Q: The target is the Veg protein from Bacillota, or possibly one domain of it: MAVEKHTTVEDIKHHLEENVGRKVFIRAHKGRRRYLETEGVLVQTYPKLFVVNLDQSNAVRRRSYTYADVLTENVEVTIDNQRVGFN

The starting design is a 91-residue minibinder: MNLLLKKFAEEQLMAFAMKVAAKRGDGEISAKEGKSLYKEFLEKLRNGAKGNSKIVSYIDEQLKKIESFKTFEEIESAAIVAIEKIIKILQ

Backbone model:
Amino acid sequence: MAVEKHTTVEDIKHHLEENVGRKVFIRAHKGRRRYLETEGVLVQTYPKLFVVNLDQSNAVRRRSYTYADVLTENVEVTIDNQRVGFN
Amino acid sequence: MNLLLKKFAEEQLMAFAMKVAAKRGDGEISAKEGKSLYKEFLEKLRNGAKGNSKIVSYIDEQLKKIESFKTFEEIESAAIVAIEKIIKILQ
Repeated sequence: MAVEKHTTVEDIKHHLEENVGRKVFIRAHKGRRRYLETEGVLVQTYPKLFVVNLDQSNAVRRRSYTYADVLTENVEVTIDNQRVGFN
Repeated sequence: MNLLLKKFAEEQLMAFAMKVAAKRGDGEISAKEGKSLYKEFLEKLRNGAKGNSKIVSYIDEQLKKIESFKTFEEIESAAIVAIEKIIKILQ
């Protein structure tokens, strides 16, 4: 019997909750084919969104994304060379 | 009750994030637009927290800083930090 699994918002939330404090790579849509690509640290999870602290040269920069943004691939999050939500 | 205020603060961050996402779909968010959104956000938090003098004082300090921001990115970071600080005060 084959068991099918579908990635859900809750799966993504759980994965990120387990990795608070870890280094992350972020690739996020800016429009059309433009992307923001940067490294940061996963700082905090909230019920529907998570916060990263981005590697910026002269300032601490907090950015938030929803778990739905990860599910719809509006943002790609990678931890330890493994993409969150895509196994 | 600190649990209710924590949940309210988290909901305000979510509402702020959703407004930002909607406006970003239309292009870049100006500092002027960001200041307006942030002021509304802080005022809602202040009203919800009026029984907590530490949080009210913190919010009043943040309200004074609004006009010093030059970019939306600074404002977005400030809103997230404000919620982090409020939750820390409540814990």

Where do they meet?

A: The site comprises target strand residues, including L49, V51 and R62 to S64, and loop residues such as Y46, K48 and R61. It is rich in positive charge. Binder helix 1 lies against Y46, K48 and L49, while helix 4 reaches Y46, V51 and R61 to S64. All structures and binding effects here are predictions and may be mistaken.

Q: The starting design is the first baseline. What is the net effect of E84->S?

A: A predicted loss in binding. E84, on helix 4, packs against target R62 and forms a salt bridge with it. Serine, short and neutral, does neither and only grazes Y46, which probably explains the loss. E84 stays.

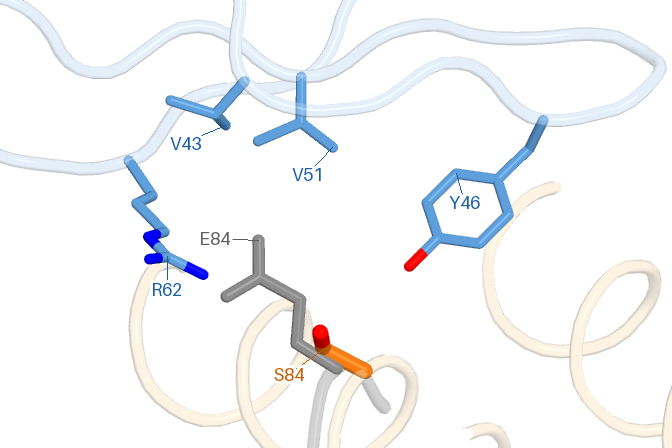
E84->S near target V43, Y46, V51 and R62, with the old side chain gray, the new one orange and target residues blue. Only one of the repeated predictions is pictured each time, with dashes for its possible hydrogen bonds; some don't hold up in repeat predictions, and the text doesn't count them.

Q: How does A17->I, on helix 1, compare with the baseline?

A: It is predicted to bind about as well. Alanine scarcely reaches target S64. Isoleucine packs against it, but extra hydrocarbon beside a polar serine apparently adds little. The baseline stands.

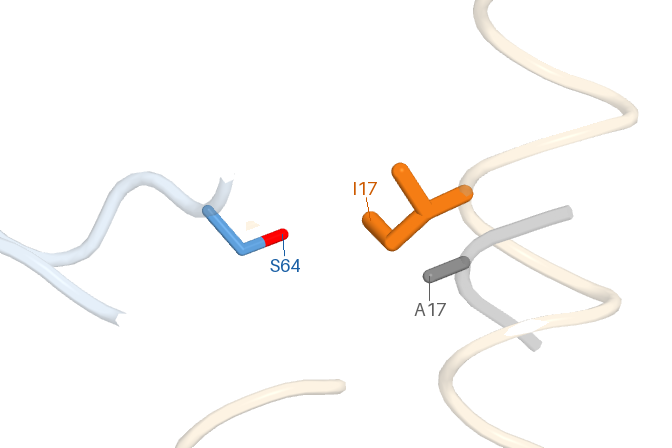
A17->I beside target S64.

Q: Does A17->K + S77->N impair binding?

A: No, predicted binding improves, making this the baseline. K17 hydrogen bonds to the side chain and backbone of target S64 and packs against Y65 and T66. On helix 4, S77 only brushed V60 to R62, whereas N77 packs against V60 and R62 and hydrogen bonds to the backbone of R61 and R62. Binder L13 loses contact with Y46. The longer polar side chains plausibly suit this exposed backbone, but the trial cannot divide the credit.

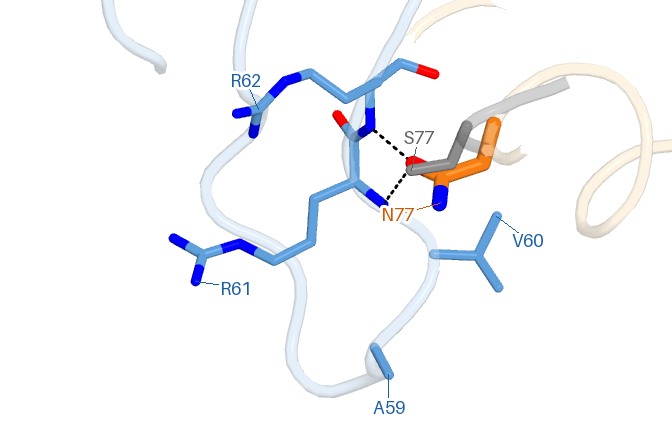
S77->N with target A59, V60, R61 and R62.

Q: How does E10->K + L13->I + M14->F + E84->D alter the interaction?

A: The predicted interaction is greatly diminished, with no reliable pose, so the set is dropped. In the baseline, helix 1 residues E10, L13 and M14 together cover target Y46 to L49, and E84 pairs with R62. Adding positive charge near a basic surface or shortening that acid could hurt, but no single substitution can be blamed.

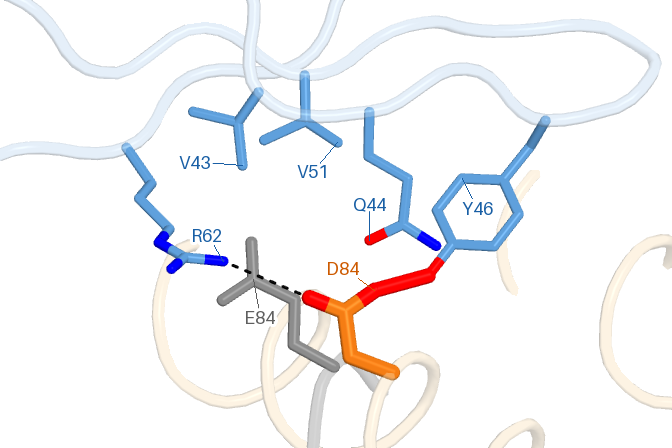
E84->D with target V43, Q44, Y46, V51 and R62.

Q: Would F72->Y, on helix 4, hurt?

A: No, it is predicted to help, and it joins the baseline. Neither ring makes lasting contact with the target, so any effect is probably indirect. Binder E76 gains packing against R63 and a hydrogen bond to the S64 backbone, while K17 shifts its packing from Y65 and T66 to S64.

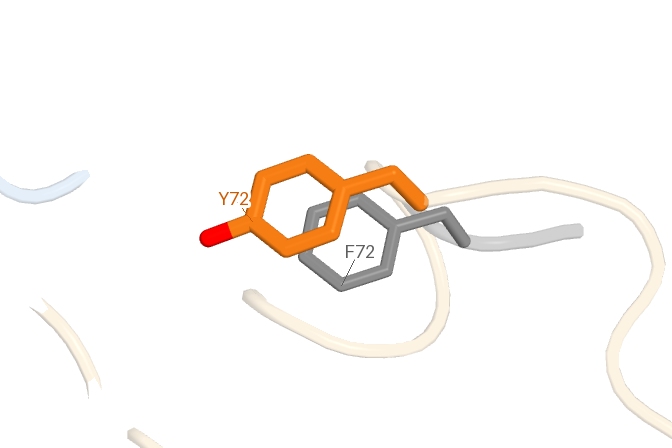
F72->Y, with no target residue near enough to draw.

Q: Does E10->P + E73->L + N77->L + E84->Y leave the target bound more firmly?

A: No, far less firmly in the prediction, which finds no dependable arrangement. The baseline stands. Leucine cannot make N77's side-chain hydrogen bonds, the acids beside target R62 and R63 are gone, and proline may disturb helix 1 where E10 meets Y46. Any of these could contribute.

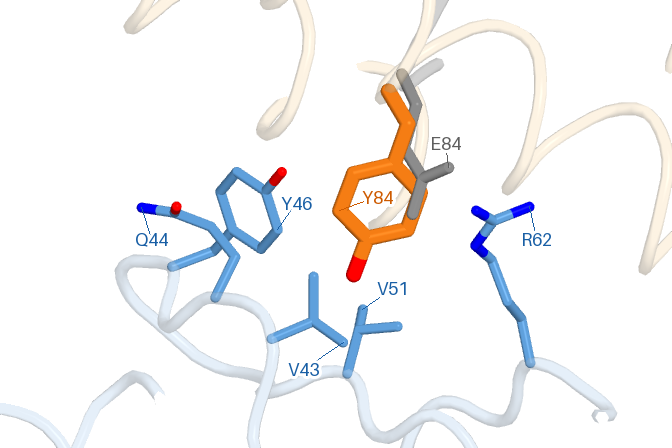
E84->Y with target V43, Q44, Y46, V51 and R62.

Q: What is the net effect of E10->D?

A: A predicted loss, so E10 stays. Aspartate keeps the charge and still packs against target Y46, but binder I87 loses its contact with that ring. The shorter side chain may alter the fit there, though the contacts don't settle why.

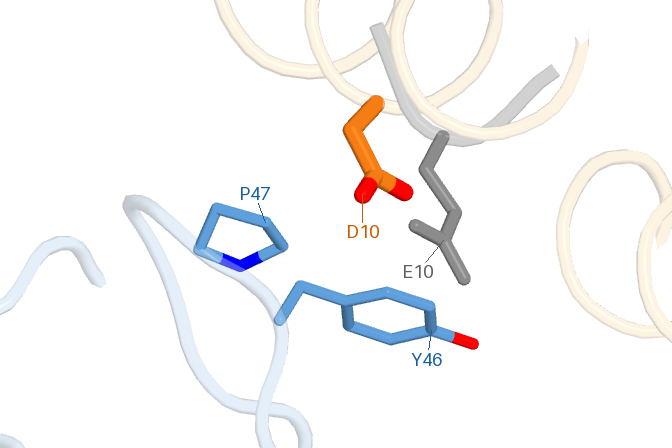
E10->D with target Y46 and P47.

Q: How does E84->W bind compared with the baseline?

A: More weakly, by prediction, and it is dropped. Tryptophan packs against target V43, V51 and R62 and hydrogen bonds to Y46. Elsewhere, binder R24 and E73 gain salt bridges with D69 and K30, and K17 reaches L49, while M14 loses T66 and I87 loses Y46. As with serine, the salt bridge to R62 disappears, suggesting that this charge pair matters more than added bulk.

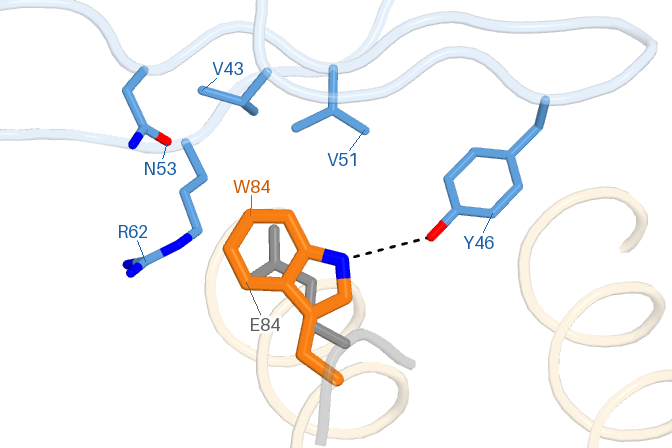
E84->W with target V43, Y46, V51, N53 and R62.

Q: Does E73->D impair binding?

A: No, computed binding improves, and D73 enters the baseline. E73, on helix 4, only packs against target R63. Aspartate keeps that contact and adds a salt bridge, probably because the shorter chain positions its carboxylate better.

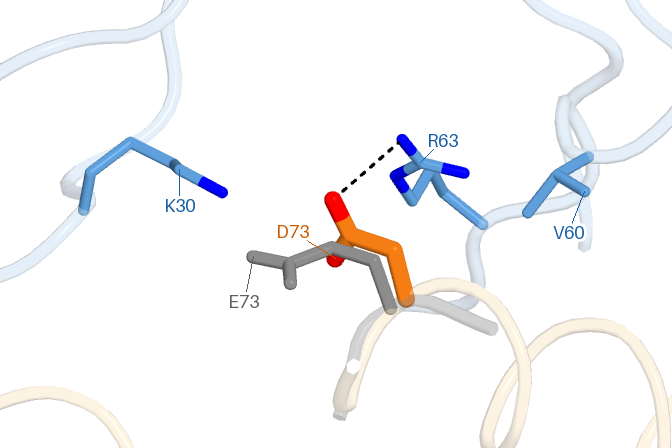
E73->D with target K30, V60 and R63.

Q: How does D26->E + K39->E alter the interaction?

A: It is greatly diminished in the model, so neither is kept. D26, in a binder loop, makes a backbone-to-backbone hydrogen bond with target R32. E26 does not, and binder E28 loses its salt bridge with R34 too. Position 39, on helix 2, has no stable target contact either way. Aspartate may hold the loop in shape, although K39->E could also contribute.

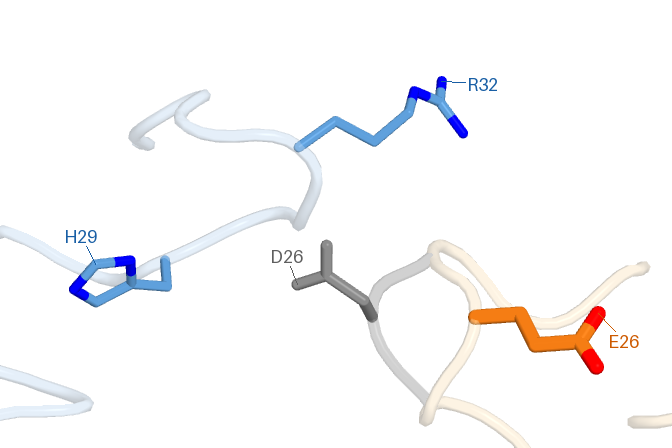
D26->E with target H29 and R32.

Q: Would D73->I hurt?

A: Yes, it is predicted to hurt, so D73 stays. Isoleucine still packs against target R63 but cannot form the salt bridge. Together with the glutamate result, this suggests that the position needs a well-placed charge.

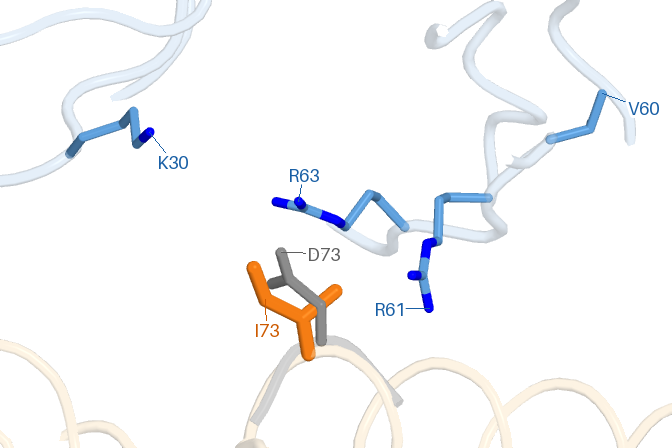
D73->I with target K30, V60, R61 and R63.

Q: Does I87->R, on helix 4, leave the target bound more firmly?

A: No, about as firmly in the prediction, and the baseline stands. Arginine packs against target Y46, as isoleucine does, and adds a hydrogen bond to Q44. That bond may gain little because water can satisfy both partners equally well.

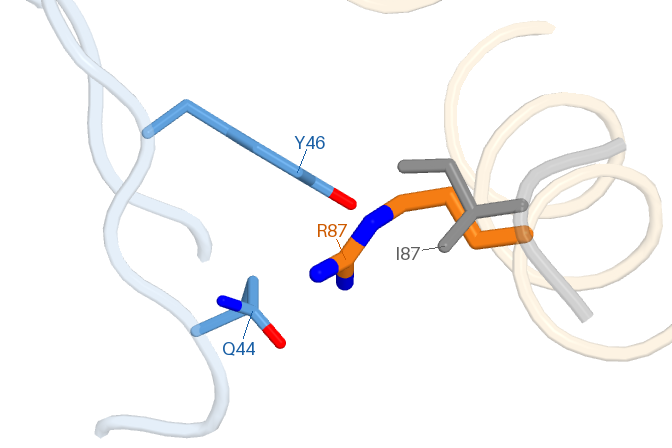
I87->R with target Q44 and Y46.

Q: What is the net effect of M14->F alone?

A: A predicted gain, and it is carried forward. Both residues pack against target K48, L49 and T66. The contacts are unchanged, but a rigid ring may fill this partly hydrophobic patch better than flexible methionine. Its presence in the earlier four-way trial shows how a group can mask a useful substitution.

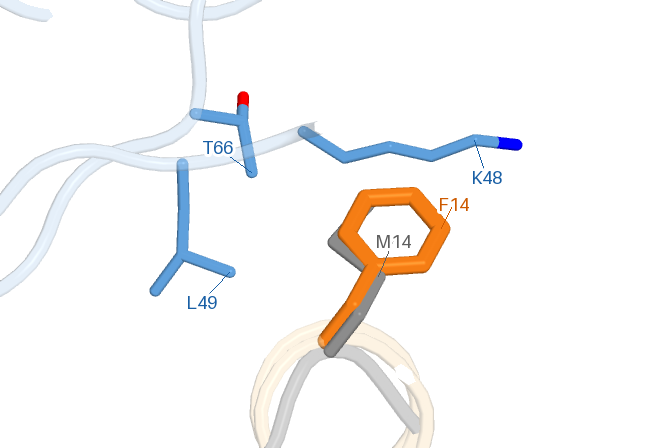
M14->F with target K48, L49 and T66.

Q: How does I66->T + V81->I + K85->N + I87->H compare with the baseline?

A: It is predicted to bind more tightly, and all four are kept. Positions 66, on helix 3, and 85, on helix 4, have no lasting target contact before or after. Position 81 still just grazes target R62. H87 only brushes Y46, where I87 packed, and binder L13, which had regained that ring, loses it again. These contacts don't explain the gain, and no one substitution can be credited.

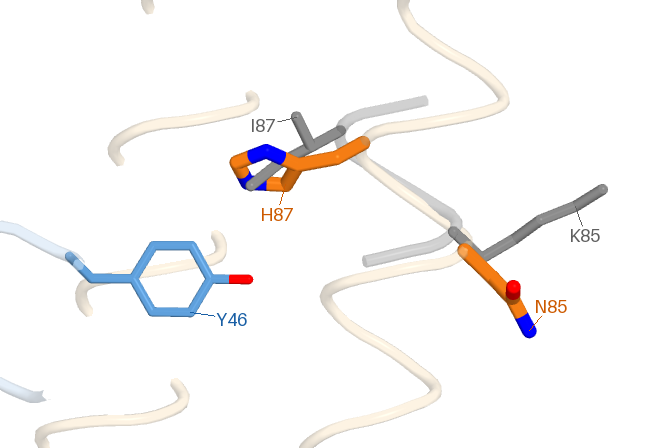
I87->H and K85->N, with target Y46.

Q: Does K17->V impair binding?

A: Yes, predicted binding is impaired, so K17 stays. Lysine packs against target S64 and hydrogen bonds to its side chain and backbone, while valine merely skims S64 and T66. Since isoleucine earlier did no better than alanine, reach and a hydrogen-bond donor seem to be what counts here.

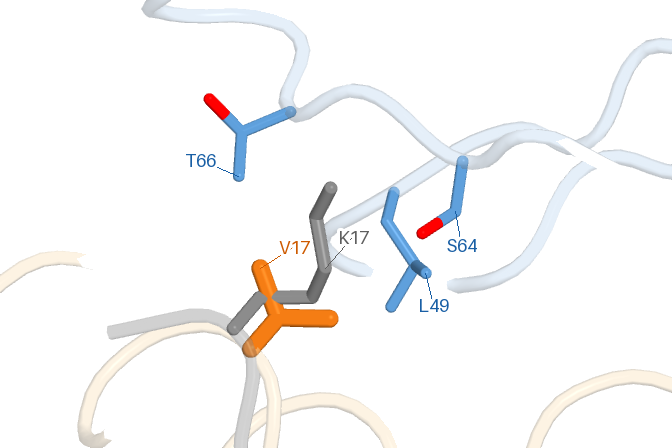
K17->V with target L49, S64 and T66.

Q: How does E76->R alter the interaction?

A: The predicted interaction is greatly diminished, with no trustworthy pose, and E76 stays. On helix 4, it packs against target R63 and hydrogen bonds to the side chain and backbone of S64. Arginine replaces an acceptor with a donor and puts positive charge beside R63, where repulsion is likely.

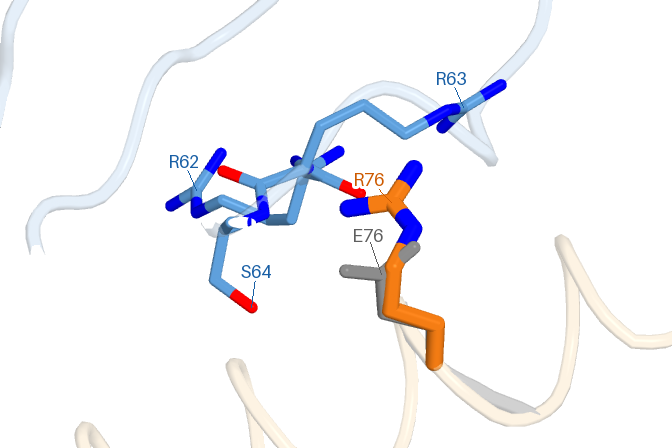
E76->R laid onto the earlier design's pose, with target R62, R63 and S64.

Q: Which design is best overall?

A: The one carrying M14->F + A17->K + I66->T + F72->Y + E73->D + S77->N + V81->I + K85->N + I87->H. It is predicted to bind far better than the start, with a confidently modelled interface. Its sequence is: MNLLLKKFAEEQLFAFKMKVAAKRGDGEISAKEGKSLYKEFLEKLRNGAKGNSKIVSYIDEQLKKTESFKTYDEIENAAIIAIENIHKILQ

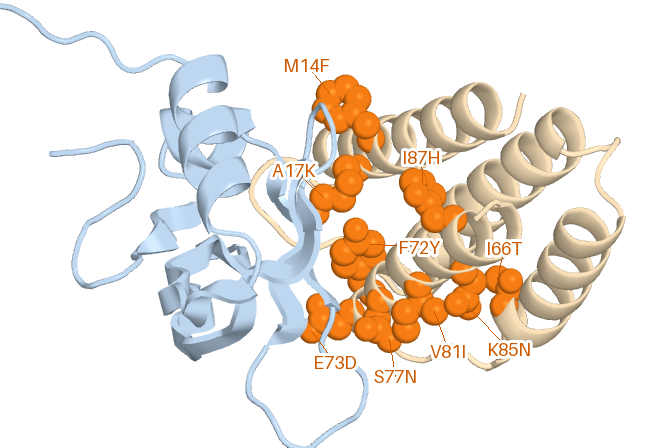
The final complex, with the target pale blue, the binder pale orange and side chains that differ from the start as orange spheres.

Q: What does this target want from a binder?

A: The predictions favor well-placed acids facing its basic residues: binder D73 against K30 and R63, E76 beside R63 and S64, and E84 against R62. They favor polar side chains that reach the target's backbone, with K17 at S64 and probably N77 at R61 and R62, though N77 is never tested alone.

Packing completes the modelled interface, with binder F14 over K48, L49 and T66, L13 on L49, E10 on Y46, and I80 on V51 and R62 to S64. The loop carrying D26 and E28 adds contacts with target K30, R32 and R34, and seems best left intact.

The predictions argue against positive charge at binder position 76, neutral replacements at 73 or 84, and a short hydrophobic residue at 17. They also caution against treating aspartate and glutamate as interchangeable, since the shorter acid is favored at 73 and the longer at 10.